# A helical minibinder on the surface of Csm2

## The starting pose

The target is Csm2, a bacterial protein that forms part of the type III CRISPR machinery. The binder is a 90-residue helical minibinder.

Target sequence: MPRTDRANIQSVIAEIGNLQRMSELDIKKFAQEGGLADQVVQAIGTASLKPTQLRKVFHTLKGIQQKVKQQPDDPFDSTDLLKLMPTLAYAVGRELIPKEFYQLLREVFAPSRLQTNADFLRAFDFVEAILAYHKYRSRREEGQS

Starting binder sequence: MADYKGVVYGAEMLIEWLPGISKEMKSYALEIAKLAKEILKEKDKKKRKKLRKKLRKNAKKLIKAMKKSGLPAEPFIKFLENFLKEDEKE

Structure prediction before any mutation:
Amino acid sequence: MPRTDRANIQSVIAEIGNLQRMSELDIKKFAQEGGLADQVVQAIGTASLKPTQLRKVFHTLKGIQQKVKQQPDDPFDSTDLLKLMPTLAYAVGRELIPKEFYQLLREVFAPSRLQTNADFLRAFDFVEAILAYHKYRSRREEGQS
Amino acid sequence: MADYKGVVYGAEMLIEWLPGISKEMKSYALEIAKLAKEILKEKDKKKRKKLRKKLRKNAKKLIKAMKKSGLPAEPFIKFLENFLKEDEKE
Repeated sequence: MPRTDRANIQSVIAEIGNLQRMSELDIKKFAQEGGLADQVVQAIGTASLKPTQLRKVFHTLKGIQQKVKQQPDDPFDSTDLLKLMPTLAYAVGRELIPKEFYQLLREVFAPSRLQTNADFLRAFDFVEAILAYHKYRSRREEGQS
Repeated sequence: MADYKGVVYGAEMLIEWLPGISKEMKSYALEIAKLAKEILKEKDKKKRKKLRKKLRKNAKKLIKAMKKSGLPAEPFIKFLENFLKEDEKE
């Protein structure tokens, strides 16, 4: 029986959930084409995740990244994630992002996996890769006539 | 309304991401989430109005407790204050 391999956001969520710390997430595993970040975009589809909402999420995370990037070994202050909360609550409550994407972000930014700023920085790099693949997949769907 | 769903998700994130949250603040956040879920299901106009009033009371108490605590909860405070403004217009 032929089997269609398809990106599955639940399998990405499970892989993140198995990590003790986000810094354990291998950059090569998520950043490559067909890797975890690309799998998220393929599973959700570019239409269901609006570029505006994704950029708002990224913009907030970039602010935190700028705050912590020069002290990677310091403890991460998870209260900084409250800056992300209004954007996420609005977006998921109004179905502007899929609930599965909200669940992924909750898993990625779980305080138990963000013990140091290095853990947050790895989580940030993962979201940055998702944004990059979202742009990449969106351009391929719209661009070449 | 989509605002009640947003309040449920906001309460989840507050409880998870504010590590200094007190038992009192957590209790208000959980009650707000519970009431928001009940409001989303309730069709009776009088019962819905009572639930909304109770939700607003708990939200005001949570805002007061967070401001008194000195914890860096301003993004959630603003979120909840905006919710209250919208809910009170009804």

What each sequence change did was inferred from how a structure prediction model scored the interface, so poses and outcomes alike are computed, not measured.

In the modelled pose, the binder laid two helices across helical segments of the target. Along its helix 1, Tyr9, Met13 and Trp17 covered a largely nonpolar strip that included the target's Met85, Ala89, Val92 and Tyr102. Charged residues flanked them: the binder's Asp3 paired with target Arg94, Lys5 with target Glu95, and Glu12 and Glu16 with target Arg106. From helix 4, Pro75, Phe76 and Phe79 reached the target's Leu82, Lys83, Met85, Pro86 and Ala89. Pro19 and Pro72, in loops, touched target Thr79.

## The facing sides of helix 1 and helix 4

The first mutant carried a Phe79 to Tyr swap in helix 4. Its predicted binding to Csm2 was at parity with the working design, which stayed unchanged. Phe79 had rested on the target's Met85 and Ala89; Tyr79 kept both and added Pro86, while Trp17 lost its contact with Met85. Tyrosine keeps the aromatic ring, which probably explains the small effect.

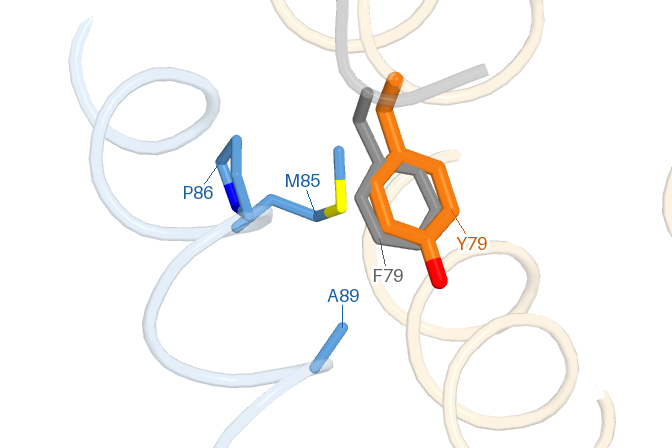
Phe79 to Tyr, with the old side chain in gray, the new one in orange and the target's Met85, Pro86 and Ala89 in blue. Throughout, dashed lines are the polar contacts of just the one model drawn; a bond that most other predictions lack is treated as absent in the text.

Next came Glu12 to Lys, in the middle of helix 1. The mutant was predicted to underperform the working design by a wide margin, and the swap was dropped. Glu12 had hydrogen-bonded to target Tyr102 and formed a salt bridge with target Arg106. The model could not place the mutant reliably, so no new contacts can be read. Lysine would set positive charge against Arg106, a likely source of trouble.

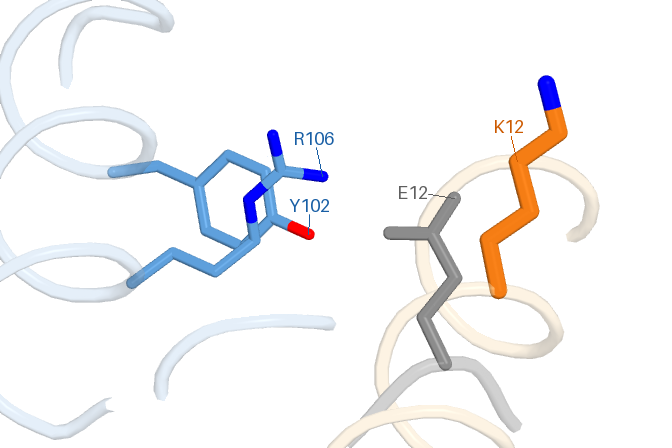
Glu12 to Lys, beside the target's Tyr102 and Arg106.

A double mutant combined Tyr9 to Arg with Pro19 to Arg. It looked like a far worse binder than the working design in the predictions, and neither swap was kept. Tyr9 had covered the target's Val92, Gly93 and Tyr102, and Pro19 had touched Thr79; no dependable pose replaced those contacts. Two added positive charges may suit these mostly uncharged neighbors poorly, though the pair cannot be separated.

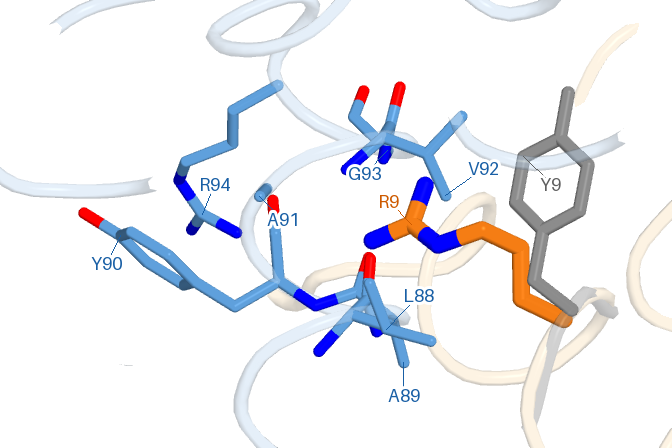
Tyr9 to Arg, laid onto the earlier design's pose, with target residues Leu88 to Arg94.

Glu12 to Asp was then paired with Phe76 to Met. The verdict on this mutant was probably a much worse binder, so the working design stood. Yet Asp12 kept both the hydrogen bond to target Tyr102 and the salt bridge to target Arg106, and Met76 still touched target Met85, as Phe76 had. The listed contacts do not explain the drop, and neither swap can be singled out.

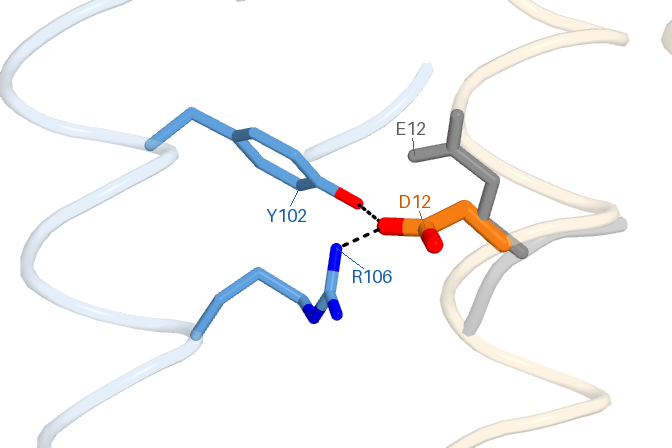
Glu12 to Asp, beside the target's Tyr102 and Arg106.

## Around Gly6, Tyr9 and the loop prolines

Gly6 to Asp came together with Glu12 to Asp. Predicted binding for this mutant showed a large loss relative to the working design, and both swaps were discarded. Gly6 made only slight contact with the target's Ala89 and Gly93, while Glu12 engaged Tyr102 and Arg106. The model offered no trustworthy arrangement for the mutant. A charged side chain where there had been none may be awkward beside Ala89 and Gly93, but Asp12 could also have contributed.

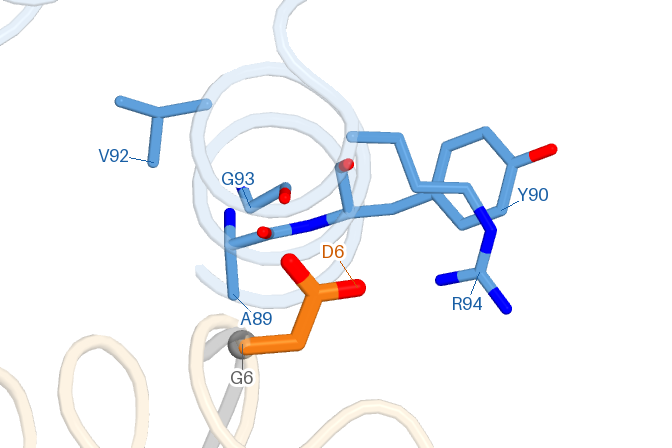
Gly6 to Asp, laid onto the earlier design's pose, with the target's Ala89, Tyr90, Val92, Gly93 and Arg94.

The next mutant joined Gly6 to Lys with Glu16 to Met. It was predicted to fall far short of the working design, which again went forward untouched. Glu16 had paired with target Arg106 and rested against target Pro111; methionine has no charge to offer that arginine. Lys6 also put a long side chain where glycine had none. Either change could have hurt, and the model settled on no clear pose.

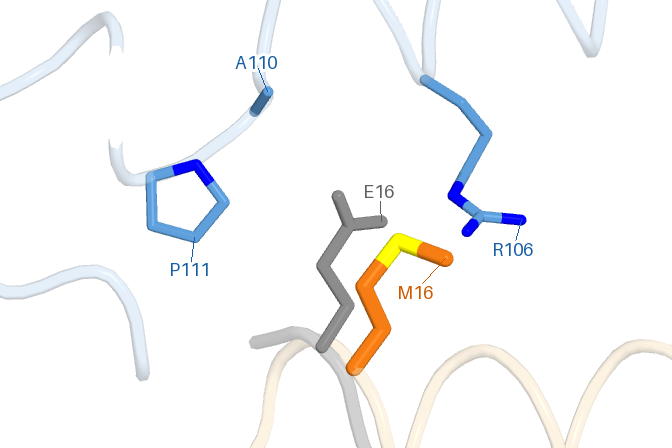
Glu16 to Met, laid onto the earlier design's pose, with the target's Arg106, Ala110 and Pro111.

Tyr9 to Gly was tested alongside Pro72 to Leu. The mutant looked like a much worse binder than the working design by prediction, and was set aside. Glycine has no side chain to cover the target's Val92, Gly93 and Tyr102 as Tyr9 had, which is a plausible reason for the loss. Pro72 had touched target Thr79, and the part played by Leu72 is unknown because the predicted pose was unreliable.

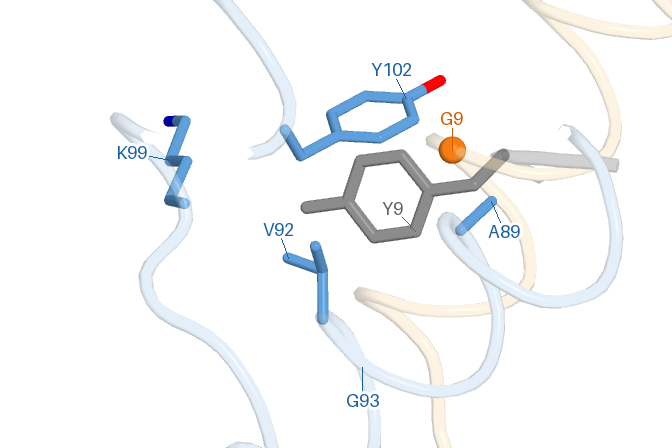
Tyr9 to Gly, with the target's Ala89, Val92, Gly93, Lys99 and Tyr102.

Another double mutant held Glu12 to Ser and Pro75 to Lys. It was judged probably a far worse binder, leaving the working design in place. Ser12 lacked the negative charge that had faced target Arg106. Pro75 had sat against the target's Leu82, Lys83 and Pro86, and Lys75 would bring positive charge close to Lys83. Both are reasonable suspects, but no confident structure was available to choose between them.

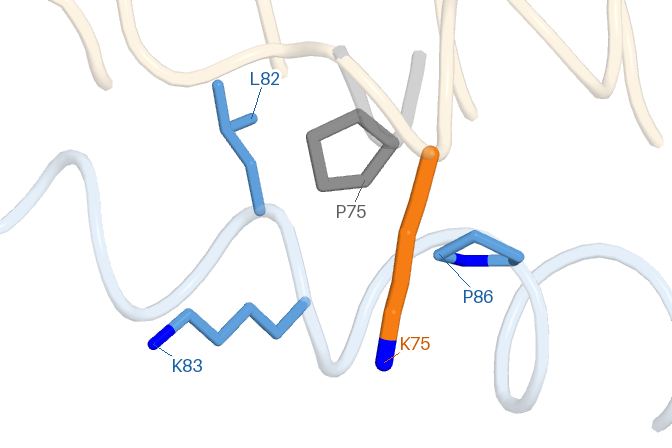
Pro75 to Lys, laid onto the earlier design's pose, with the target's Leu82, Lys83 and Pro86.

Tyr9 to Phe was combined with Leu14 to Thr. Predicted binding came out far below that of the working design, and neither swap was retained. Phe9 kept the ring but lost the hydroxyl; Thr14 replaced a nonpolar side chain that had only grazed target Leu82. With the pose unresolved, the contacts cannot say which change mattered.

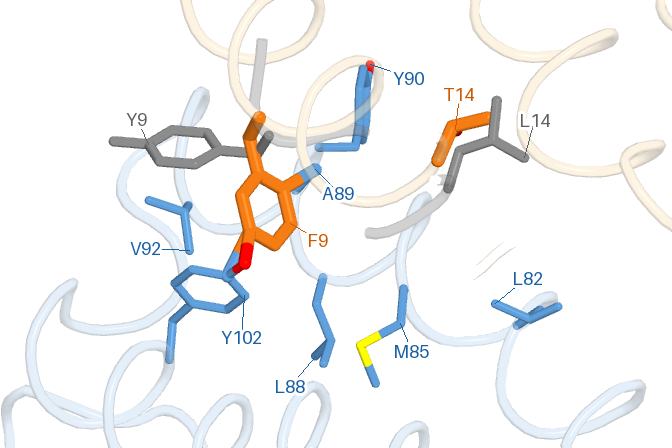
Tyr9 to Phe and Leu14 to Thr, with the target's Leu82, Met85, Leu88, Ala89, Tyr90, Val92 and Tyr102.

## The amino-terminal end and residue 17

Asp3 to Gln and Trp17 to Ser were made together. The mutant was expected to underperform the working design heavily, so both original residues stayed. Trp17 had covered the target's Leu81, Leu84, Met85 and Pro111, with its side chain also hydrogen-bonding to the backbone of Phe109. Serine is too small and polar to replace that nonpolar cover, a likely contributor. Gln3 also gave up the charge that had paired with target Arg94, and no firm pose emerged to weigh the two.

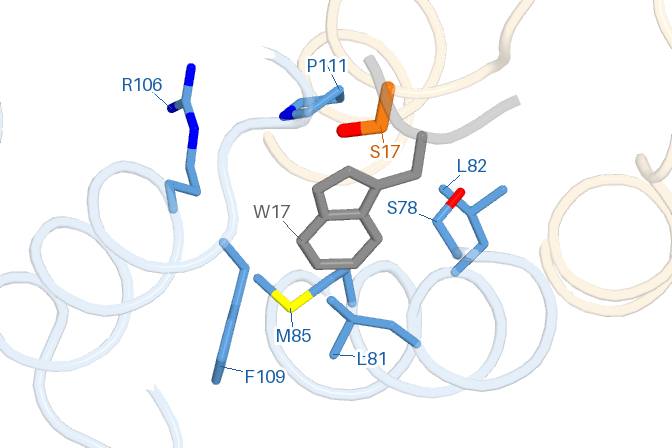
Trp17 to Ser, with the target's Ser78, Leu81, Leu82, Met85, Arg106, Phe109 and Pro111.

Gly6 to Met was a single swap. The mutant looked like a far worse binder than the working design in the model's estimate, and Gly6 was kept. Met6 gained contacts with the target's Ala89 and Tyr90, but Glu16 lost Pro111, and Trp17 lost its hydrogen bonds to Ser78 and Phe109. The larger side chain may have shifted helix 1, costing more than it added.

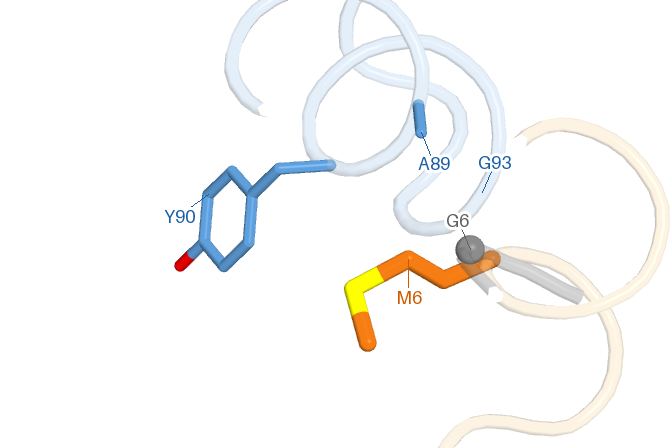
Gly6 to Met, with the target's Ala89, Tyr90 and Gly93.

Asp3 to Asn, also alone, was judged probably a better binder, and Asn3 was carried into the working design. Asp3's salt bridge with target Arg94 gave way to a side-chain hydrogen bond to the backbone of target Tyr90, plus contacts with Tyr90, Gly93 and Arg94. Met1 added a backbone hydrogen bond to Arg94. Glu12, however, lost its bonds to Tyr102 and Arg106. A neutral, polar side chain may suit this spot better than a charged one.

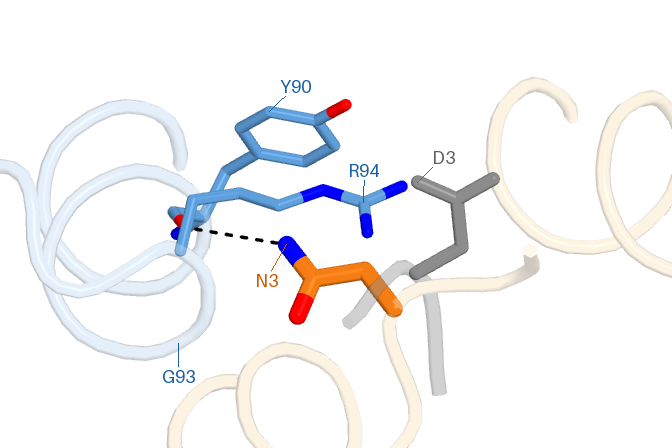
Asp3 to Asn, with the target's Tyr90, Gly93 and Arg94.

From that new base, Asn3 to Lys was paired with Glu12 to Ile. Predicted binding showed a steep loss against the working design, and Asn3 and Glu12 remained. Lys3 would bring positive charge near target Arg94, which is probably unfavorable. Glu12 now only skimmed Arg106, so the cost of Ile12 is harder to judge, and the model gave no settled pose.

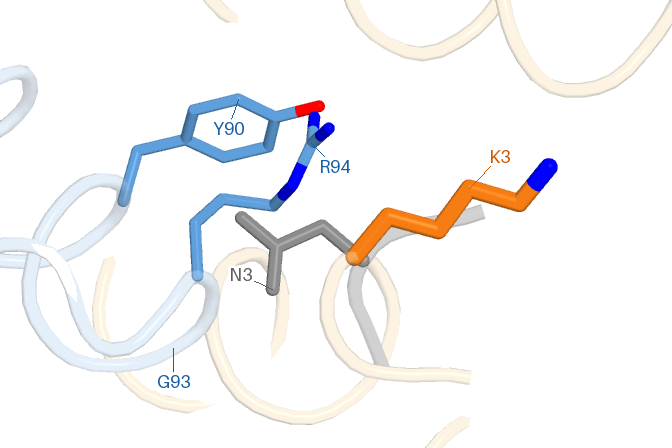
Asn3 to Lys, with the target's Tyr90, Gly93 and Arg94.

## Helix 4 against the core of helix 1

Glu12 to Met and Phe76 to His formed the next double mutant. It was predicted to do far worse than the working design and was not adopted. Phe76 had been resting on target Pro86, and histidine, though aromatic, is more polar, a possible mismatch there. Met12 removed a negative charge near target Arg106. Without a credible pose, the blame cannot be divided.

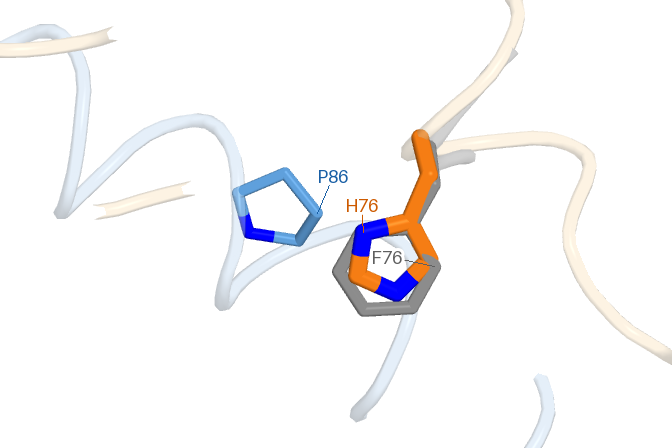
Phe76 to His, laid onto the earlier design's pose, with the target's Pro86.

Phe79 to Leu, tested singly, looked like neither a better nor a worse binder than the working design, so by prediction Phe79 held its place. Leu79 kept the target's Pro86 and Tyr90 but lost Ala89. Phe83 picked up contacts with Tyr90, while Lys5 lost its salt bridge with Glu95. Leucine is still nonpolar, which may be enough here.

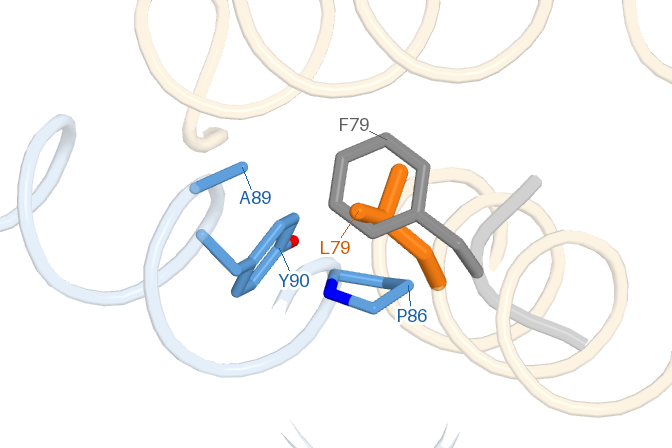
Phe79 to Leu, with the target's Pro86, Ala89 and Tyr90.

Met13 to Leu and Trp17 to Phe were introduced together. The mutant was judged probably a better binder, and both swaps joined Asn3 in the working design. Leu13 gave up target Pro86 for Ala89 while holding Met85, Tyr102 and Arg106. Phe17 preserved every contact Trp17 had been making, with Met85, Arg106, Phe109, Ala110 and Pro111. Glu12 also regained its salt bridge with Arg106. Both new side chains stayed nonpolar, in keeping with the surface, but the gain belongs to the pair.

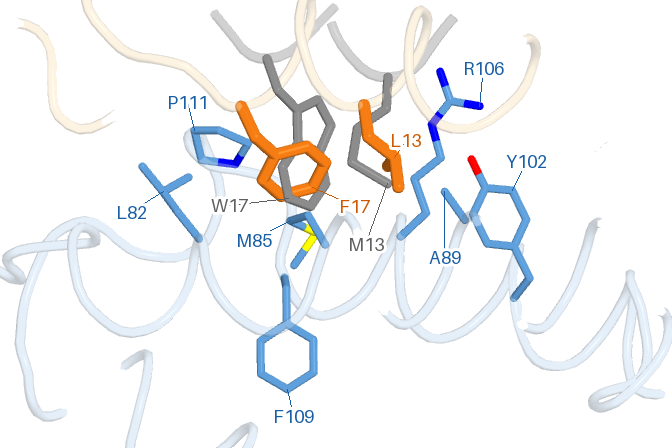
Trp17 to Phe and Met13 to Leu, with the target's Leu82, Met85, Ala89, Tyr102, Arg106, Phe109 and Pro111.

Phe76 to Leu was then tried by itself. Predicted binding fell far below that of the working design, and Phe76 stayed. Leu76 held target Pro86 but lost Met85, and nearby Leu13 and Phe17 each lost a contact. Leucine lacks the aromatic ring, which may matter here, although the loops gained contacts with the target's Leu82 and Thr79.

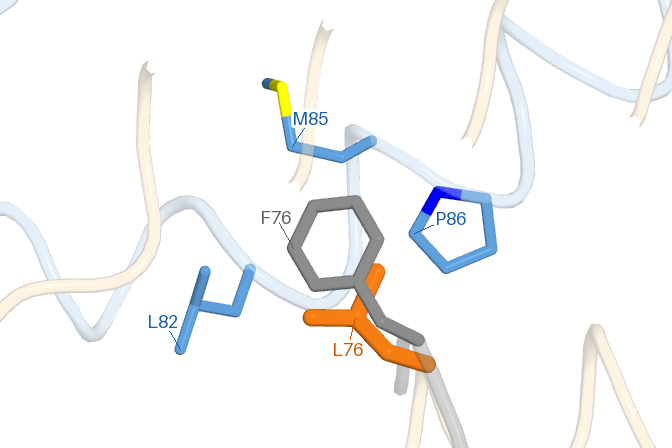
Phe76 to Leu, with the target's Leu82, Met85 and Pro86.

Pro75 to Val was likewise a single swap. The mutant was expected to underperform the working design by a large margin, and Pro75 was retained. Val75 still met the target's Lys83 and Pro86 but not Leu82, and Leu13 lost Ala89 and Tyr102. Valine is nonpolar too, so polarity cannot account for the drop; the lost contacts offer only a partial explanation.

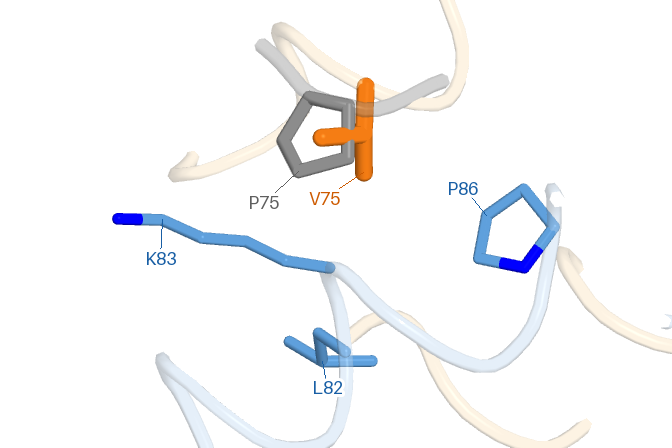
Pro75 to Val, with the target's Leu82, Lys83 and Pro86.

The best design overall was therefore the start with Asp3 to Asn, Met13 to Leu and Trp17 to Phe, predicted to bind far better than the starting design.

Final binder sequence: MANYKGVVYGAELLIEFLPGISKEMKSYALEIAKLAKEILKEKDKKKRKKLRKKLRKNAKKLIKAMKKSGLPAEPFIKFLENFLKEDEKE

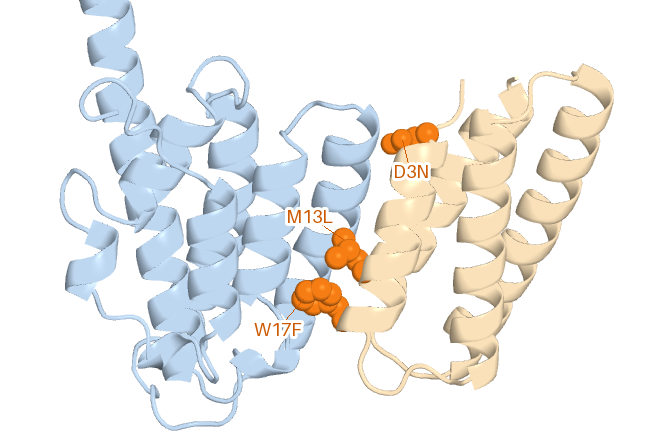
The whole final complex, with the target in pale blue, the binder in pale orange and the side chains that differ from the start as orange spheres.

## What this surface of Csm2 wants

The predictions favor a nonpolar center with selective polar contacts around it. On helix 1, positions 13 and 17 should carry nonpolar side chains facing the target's Met85, Tyr102 and Pro111; leucine and phenylalanine did well there as a pair. Tyr9 is best kept, though every swap there was tested with another.

On helix 4, Phe76 and Pro75 look demanding: even nonpolar single replacements were predicted to cost a great deal. Position 79 is more forgiving, accepting phenylalanine, tyrosine or leucine at similar predicted strength.

Near target Arg94, asparagine at position 3 is favored over aspartate, while lysine and glutamine appeared only in losing pairs. Close to target Arg106, glutamate is the safest choice at position 12. Lysine there failed alone, and the other replacements failed in company, even aspartate with its contacts intact. Glu16 also pairs with that arginine, but its only swap was tested alongside another.

Gly6 is best left small, since methionine alone was predicted to be costly. The predictions also advise against placing positive charge near the target's Arg94, Lys83 or Arg106. Finally, an added contact is no guarantee: Met6 gained some and still fared far worse.